Antibody recognition of a phosphopantetheine-binding protein

A lone tryptophan, set in a helix, distinguishes this site on the phosphopantetheine-binding protein of Sphingobacterium sp. ML3W. The site also offers aliphatic side chains, lysines and several acidic residues. The binder is an antibody Fv. All structures here are models, so every effect on binding is a prediction and none is a measurement.

Target sequence: MPDPDEGLLGTGTEYVGARNAVESLLVLIWEEVLGRSGIGIHDNFFDLGGNSLKAMELSLLVRKKIDAKIDLRKLFLHADIESLAAEIDHALWFGKADNVKTDDENKTYISV

Starting Fv: VH: QVQLQQPGTELVKPGASVKLSCKASGYTGPYIKYHWVKQRPGQGLEWIGHINPYDGETNYNEKFKRMATLTVDKSSSTAYMQLSSLTSEDSAVYYCARPAPGMLKFMSYWGQGTSVTVSS VL: EIQMTQTTSSLSASLGDRVTISCRASQDVEKNLNWYQQKPDGTVKLLIYYAQLLGSGVPSRFSGSGSGTDYSLTISNLEQEDIATYFCQQNDDYPYTFGGGTKLEIK

The prefixes H: and L: mark the binder's heavy and light chains, each numbered sequentially; target residues have no prefix. At the start, H:Tyr27 and H:Pro101 rest against Trp93, while H:Lys33 forms a salt bridge with Asp67. The light chain covers Ser24, Leu25 and Leu28 and presents two acidic side chains to Lys64. Each design is made from the running best, initially this Fv, and compared with it.

1. H:Thr28Arg + L:Tyr50Phe is inferior by the score. In the starting Fv, H:Thr28 in CDR-H1 only grazes Trp93, whereas L:Tyr50 in CDR-L2 lies against Leu25, Leu28 and Lys65 and hydrogen-bonds to Glu32. Phenylalanine lacks the hydroxyl for that bond, a plausible cost. The variant has no reliable pose, however, and the arginine may share responsibility.

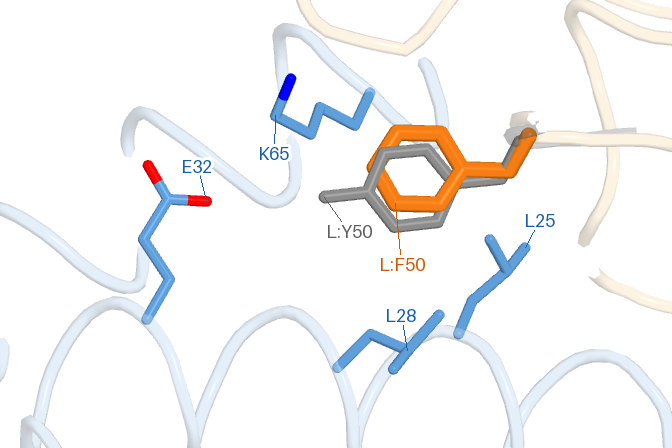
L:Tyr50Phe beside Leu25, Leu28, Glu32 and Lys65, with the old side chain gray, the new one orange and target residues blue. In every panel, a dashed line is a polar contact in that particular model; the text counts only contacts that most of the models share.

2. L:Asn32Tyr + L:Leu53Ile also proves inferior by the score. L:Asn32 in CDR-L1 sits at the fringe of Lys64 and Lys65, and L:Leu53 in CDR-L2 covers Ser24, Leu25 and Leu28. A large ring could crowd the lysines, or isoleucine's branching could spoil the fit on the helix. The new pose is too uncertain to decide.

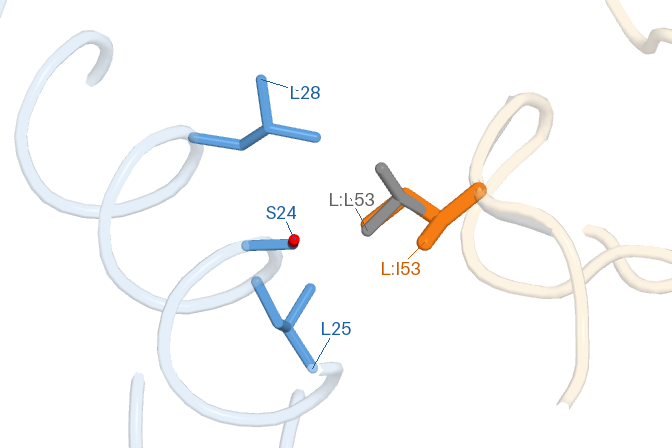
L:Leu53Ile, laid onto the earlier pose, with Ser24, Leu25 and Leu28.

3. With H:Lys105Val alone, the design is inferior by the score. This CDR-H3 lysine runs along the target from Lys64 to Asp67 and hydrogen-bonds to the Lys64 backbone. No dependable pose emerges for valine, but its short, nonpolar side chain probably cannot replace either the reach or the polar tip of lysine.

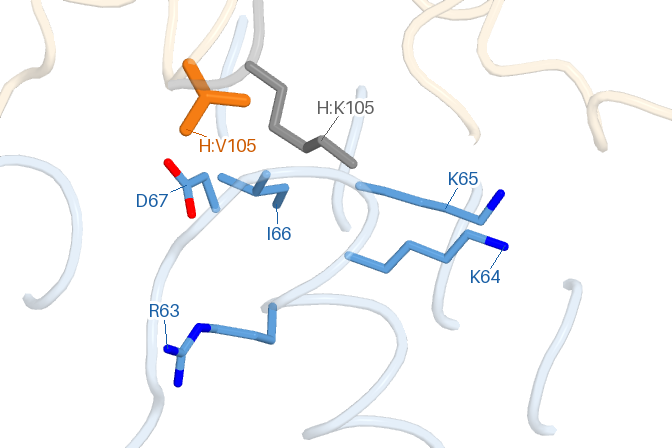
H:Lys105Val, laid onto the earlier pose, with the target stretch from Arg63 to Asp67.

4. L:Asp92Ser gives a design that is inferior by the score. The CDR-L3 aspartate forms a salt bridge with Lys64, which neutral serine cannot do. Although the variant cannot be placed with confidence, this single substitution suggests that the negative charge is useful.

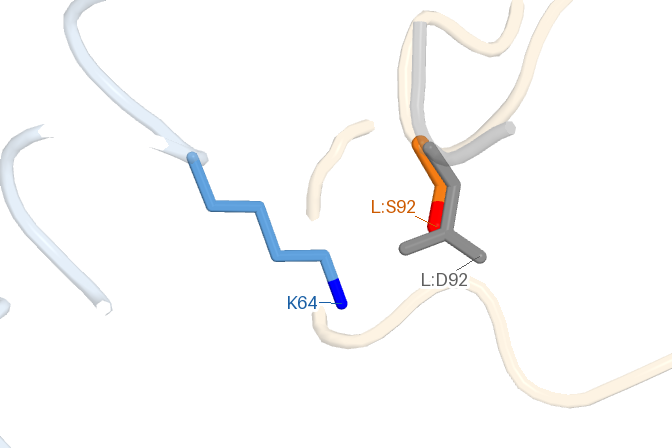
L:Asp92Ser next to Lys64.

5. For H:Ala100Leu + H:Leu104Ile, the result is inferior by the score. Within CDR-H3, H:Ala100 has no consistent target contact, while H:Leu104 leans on Asp67 and Leu92. Added bulk or altered branching may disturb the loop, but the model settles on no trustworthy pose and the two effects cannot be separated.

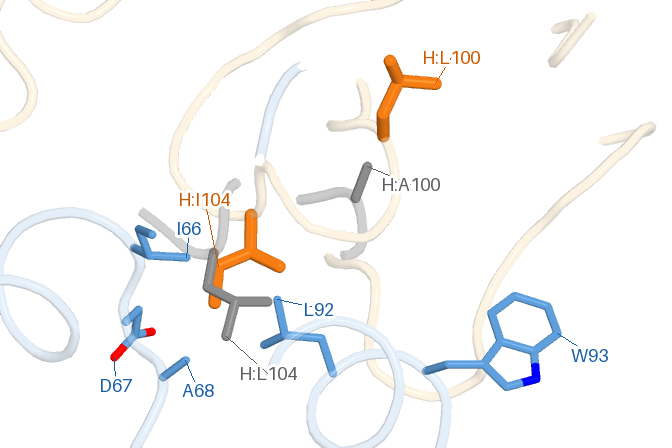
H:Ala100Leu and H:Leu104Ile near Ile66, Asp67, Leu92 and Trp93.

6. H:Pro101Gln + H:Met103Leu is superior by the score and becomes the running best. The pose shifts. Where proline lay on Trp93, H:Gln101 contacts Asn20 and Val22 and hydrogen-bonds to Asp89 and the backbones of Ala21 and Val22. Position H:103 moves from Ala21 to Ile66, Asp67 and Ala68, and L:Glu30 gains a salt bridge with Lys65. These gains apparently outweigh the loss of H:Leu104 against Leu92, H:Lys105 against Ile66, and the L:Tyr49 bond to the Ala21 backbone. Glutamine's amide, both donor and acceptor, suits these polar partners, though the credit belongs to the pair.

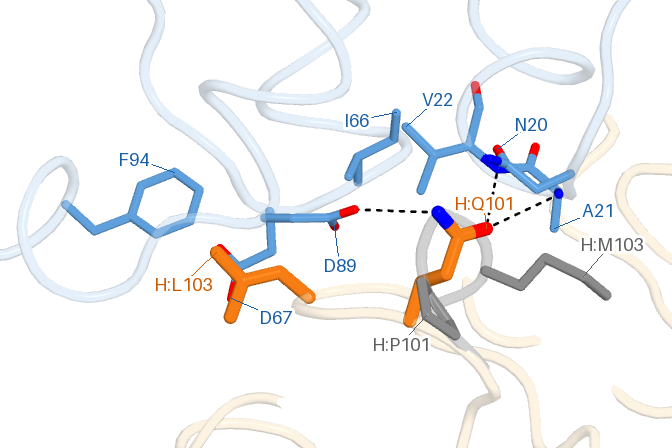
H:Pro101Gln and H:Met103Leu, with the old binder laid onto the new pose, near Ala21, Val22, Ile66, Asp67 and Asp89.

7. H:Lys105Trp + L:Gln52Leu is far inferior by the score, with no reliable pose. In the running best, H:Lys105 bonds to the Lys64 backbone and lies against Asp67, and L:Gln52 in CDR-L2 touches Leu28. A rigid, uncharged indole seems a poor substitute for that flexible lysine, consistent with design 3, but the leucine is not tested separately.

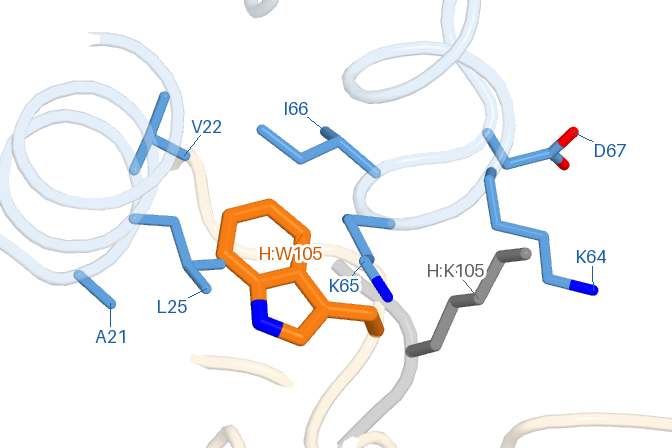
H:Lys105Trp, laid onto the earlier pose, with Ala21, Val22, Leu25 and Lys64 through Asp67.

8. By the score, H:Pro30Ile is far superior, and it is carried forward. The CDR-H1 proline makes no steady contact, whereas isoleucine packs against Leu92. Neighboring H:Tyr31 now reaches Thr108 and Ile110 near the target's C terminus and hydrogen-bonds to the Thr108 backbone. The benefit probably combines a new hydrophobic contact with release of the loop from proline's constraint.

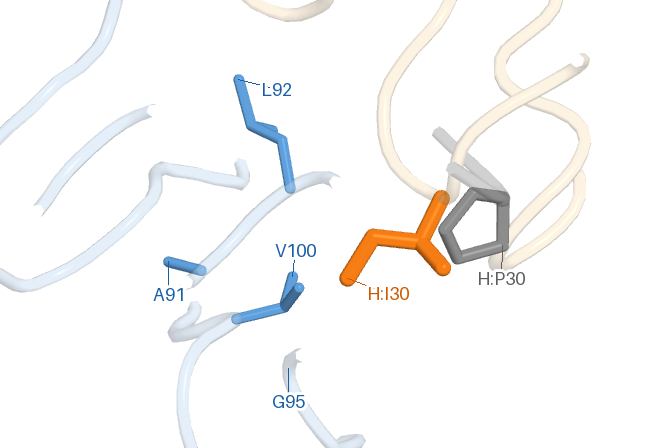
H:Pro30Ile, with the old binder laid onto the new pose, near Ala91, Leu92, Gly95 and Val100.

9. The design bearing H:Lys105Met + H:Phe106Tyr is far inferior by the score. H:Lys105 now has a salt bridge with Asp67 as well as its bond to the Lys64 backbone, and H:Phe106, also in CDR-H3, skims Ala21 and Leu25. Methionine preserves much of lysine's length but none of its charge. That loss may matter, yet the pose is uncertain and the tyrosine could also account for the result.

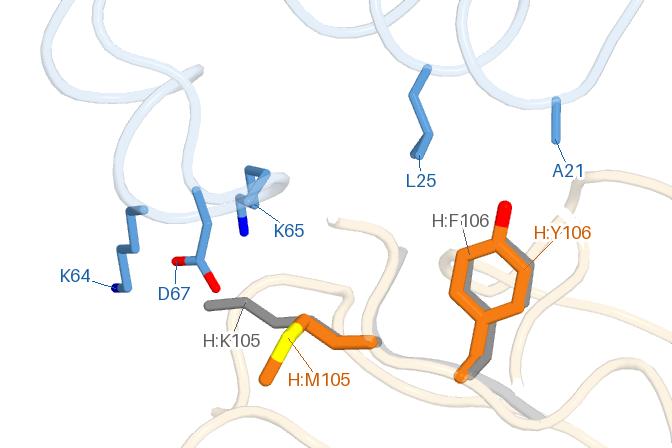
H:Lys105Met and H:Phe106Tyr, laid onto the earlier pose, with Ala21, Leu25, Lys64, Lys65 and Asp67.

10. H:Phe106Tyr by itself is far inferior by the score. Phenylalanine lightly touches Ala21 and Leu25, tyrosine only Ala21. H:Gln101 loses its bond to the Val22 backbone, and H:Leu103 leaves Ile66. The added hydroxyl may be hard to accommodate in these nonpolar surroundings, unsettling the loop. Design 9 therefore says little about methionine.

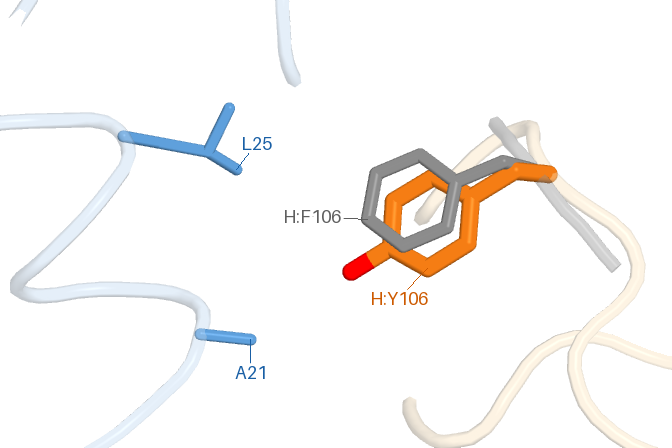
H:Phe106Tyr beside Ala21 and Leu25.

11. H:Gly29Ser + H:Leu103Phe comes out inferior by the score. In CDR-H1, serine gives up glycine's faint contact with Leu92. At H:103, phenylalanine retains leucine's contacts with Ile66, Asp67, Ala68 and Leu92 but loses Ile88 and Ile110. H:Phe106 gains packing on Ala21, while H:Tyr31 and H:Glu57 lose their hold on Thr108. A flat ring may fit this aliphatic cluster less well, or serine may restrict its loop.

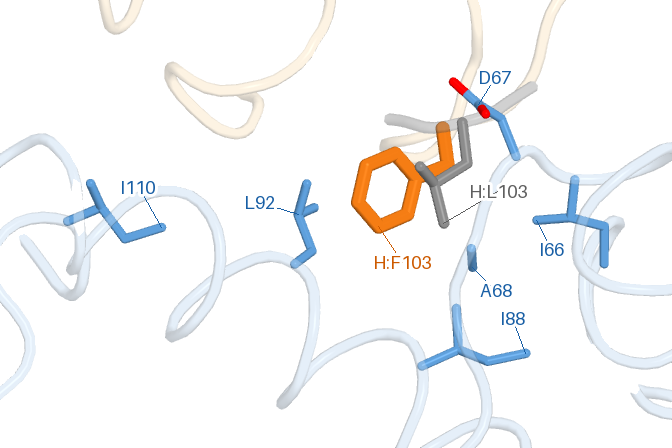
H:Leu103Phe among Ile66, Asp67, Ala68, Ile88, Leu92 and Ile110.

12. With H:Leu104Gly + L:Asn32Ser, the design is superior by the score and takes over as the running best. The pose shifts again. Leucine had packed against Val22; glycine instead makes a backbone-to-backbone hydrogen bond with Ile66, perhaps because a residue without a side chain can approach more closely. L:Ser32 bonds to Lys65, as the asparagine did. H:Leu103 takes up Ala21 and Val22, H:Gln101 gains a bond to the Asp89 backbone, and H:Tyr31 leaves Thr108 and Ile110. The contacts point toward glycine, but neither substitution is isolated.

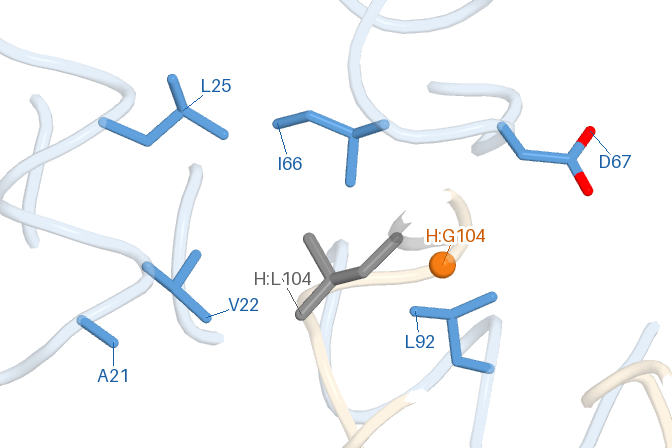
H:Leu104Gly near Ala21, Val22, Leu25, Ile66, Asp67 and Leu92.

13. Restoring two starting residues through H:Ile30Pro + H:Gly104Leu is inferior by the score. In the running best, H:Ile30 packs against Phe94 and Gly95 and shares a backbone hydrogen bond with Leu92. Proline, which has no backbone NH, keeps no steady contact. Leucine at H:104 exchanges the Ile66 bond for packing on Val22. As the pose shifts, H:Gln101 trades the Asp89 backbone for that of Val22, and the H:Lys33 salt bridge with Asp67 disappears. The result is consistent with backbone pairing being valuable here.

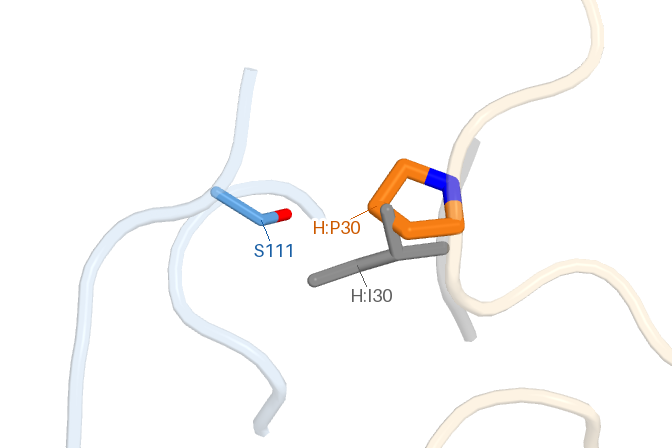
H:Ile30Pro, with the old binder laid onto the new pose, and Ser111.

14. L:Gln52Glu + L:Leu53Gly yields a design far inferior by the score. Glutamate keeps glutamine's contact with Leu28, but glycine merely brushes that residue, where leucine covered Ser24, Leu25 and Leu28. H:Leu103 and L:Tyr49 pick up Leu25, and L:Tyr50 reaches Ile29, yet the H:Gly104 bond to Ile66 and the H:Gln101 bond to the Asp89 backbone are lost. Removing hydrophobic cover is the likelier cause, although the new charge may contribute.

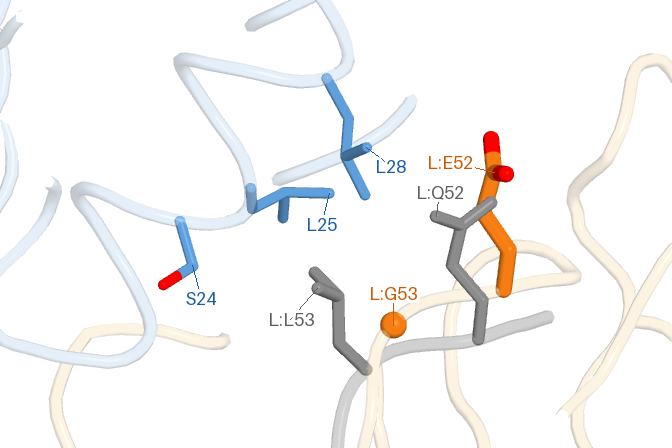
L:Gln52Glu and L:Leu53Gly facing Ser24, Leu25 and Leu28.

15. The score rates H:Tyr31Arg + H:Gln101Pro inferior. H:Tyr31 lies on Gly95 and Lys96 and bonds to the backbones of Lys96 and Ala97; arginine makes only glancing contacts in that region. Proline at H:101 keeps the packing on Trp93 but loses glutamine's bonds to the side chain and backbone of Asp89. Both positions surrender hydrogen bonds, so either could explain the decline.

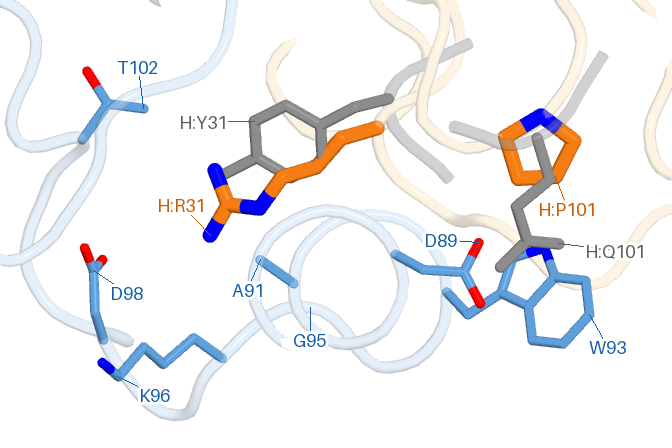
H:Tyr31Arg and H:Gln101Pro near Asp89, Ala91, Trp93, Gly95, Lys96 and Asp98.

16. H:Tyr31Phe + H:Gly102Ala is inferior by the score. Phenylalanine packs along Leu92 through Gly95 and forms a backbone hydrogen bond with Leu92, but lacks tyrosine's bonds to Lys96 and Ala97. In CDR-H3, H:Gly102 lightly touches Val22, Ile66, Ile88, Asp89 and Leu92; alanine presses on Asp89, and H:Gln101 loses its bond to that residue's backbone. The new packing apparently does not repay the missing hydroxyl, the added methyl group, or both.

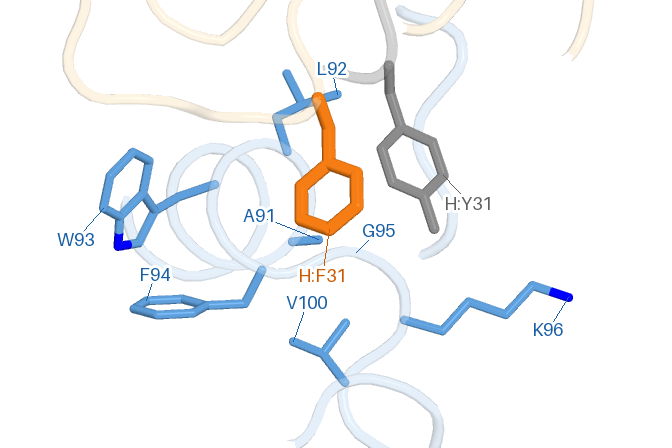
H:Tyr31Phe beside Ala91 through Lys96 and Val100.

The best overall is design 12, which carries H:Pro30Ile + H:Pro101Gln + H:Met103Leu + H:Leu104Gly + L:Asn32Ser. It is far superior to the starting Fv by the score, and its interface is predicted with confidence.

Final Fv: VH: QVQLQQPGTELVKPGASVKLSCKASGYTGIYIKYHWVKQRPGQGLEWIGHINPYDGETNYNEKFKRMATLTVDKSSSTAYMQLSSLTSEDSAVYYCARPAQGLGKFMSYWGQGTSVTVSS VL: EIQMTQTTSSLSASLGDRVTISCRASQDVEKSLNWYQQKPDGTVKLLIYYAQLLGSGVPSRFSGSGSGTDYSLTISNLEQEDIATYFCQQNDDYPYTFGGGTKLEIK

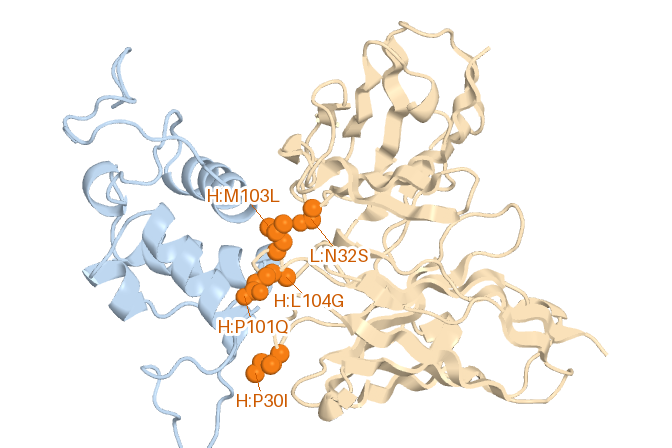
The final complex, with the target pale blue, the binder pale orange and side chains that differ from the start as orange spheres.

For this target, the predictions favor hydrophobic cover on the helices together with hydrogen bonds to exposed backbone. Around Trp93, H:Tyr27 supplies an aromatic ring, H:Ile30 provides aliphatic packing and a backbone bond to Leu92, and H:Tyr31 bonds to Lys96 and Ala97. CDR-H3 does best with an amide at H:101 for Asp89, leucine at H:103 for Ala21 and Val22, and glycines at H:102 and H:104, the latter pairing with Ile66. Leu25 and Leu28 suit the nonpolar surfaces of H:Phe106, L:Leu53 and L:Tyr50, which also bonds to Glu32. Complementary charges complete the interface: L:Glu30 and L:Asp92 face the Lys64 and Lys65 pair, while H:Lys33 and H:Lys105 attend Asp67.

The clearest things to avoid, each supported by a single substitution, are proline at H:30, tyrosine at H:106, valine at H:105 and neutral serine at L:92. Paired substitutions argue more tentatively against stripping the side chain from L:53, adding bulk at H:102 through H:104, or removing the hydrogen-bonding groups at H:31, H:101 and L:50.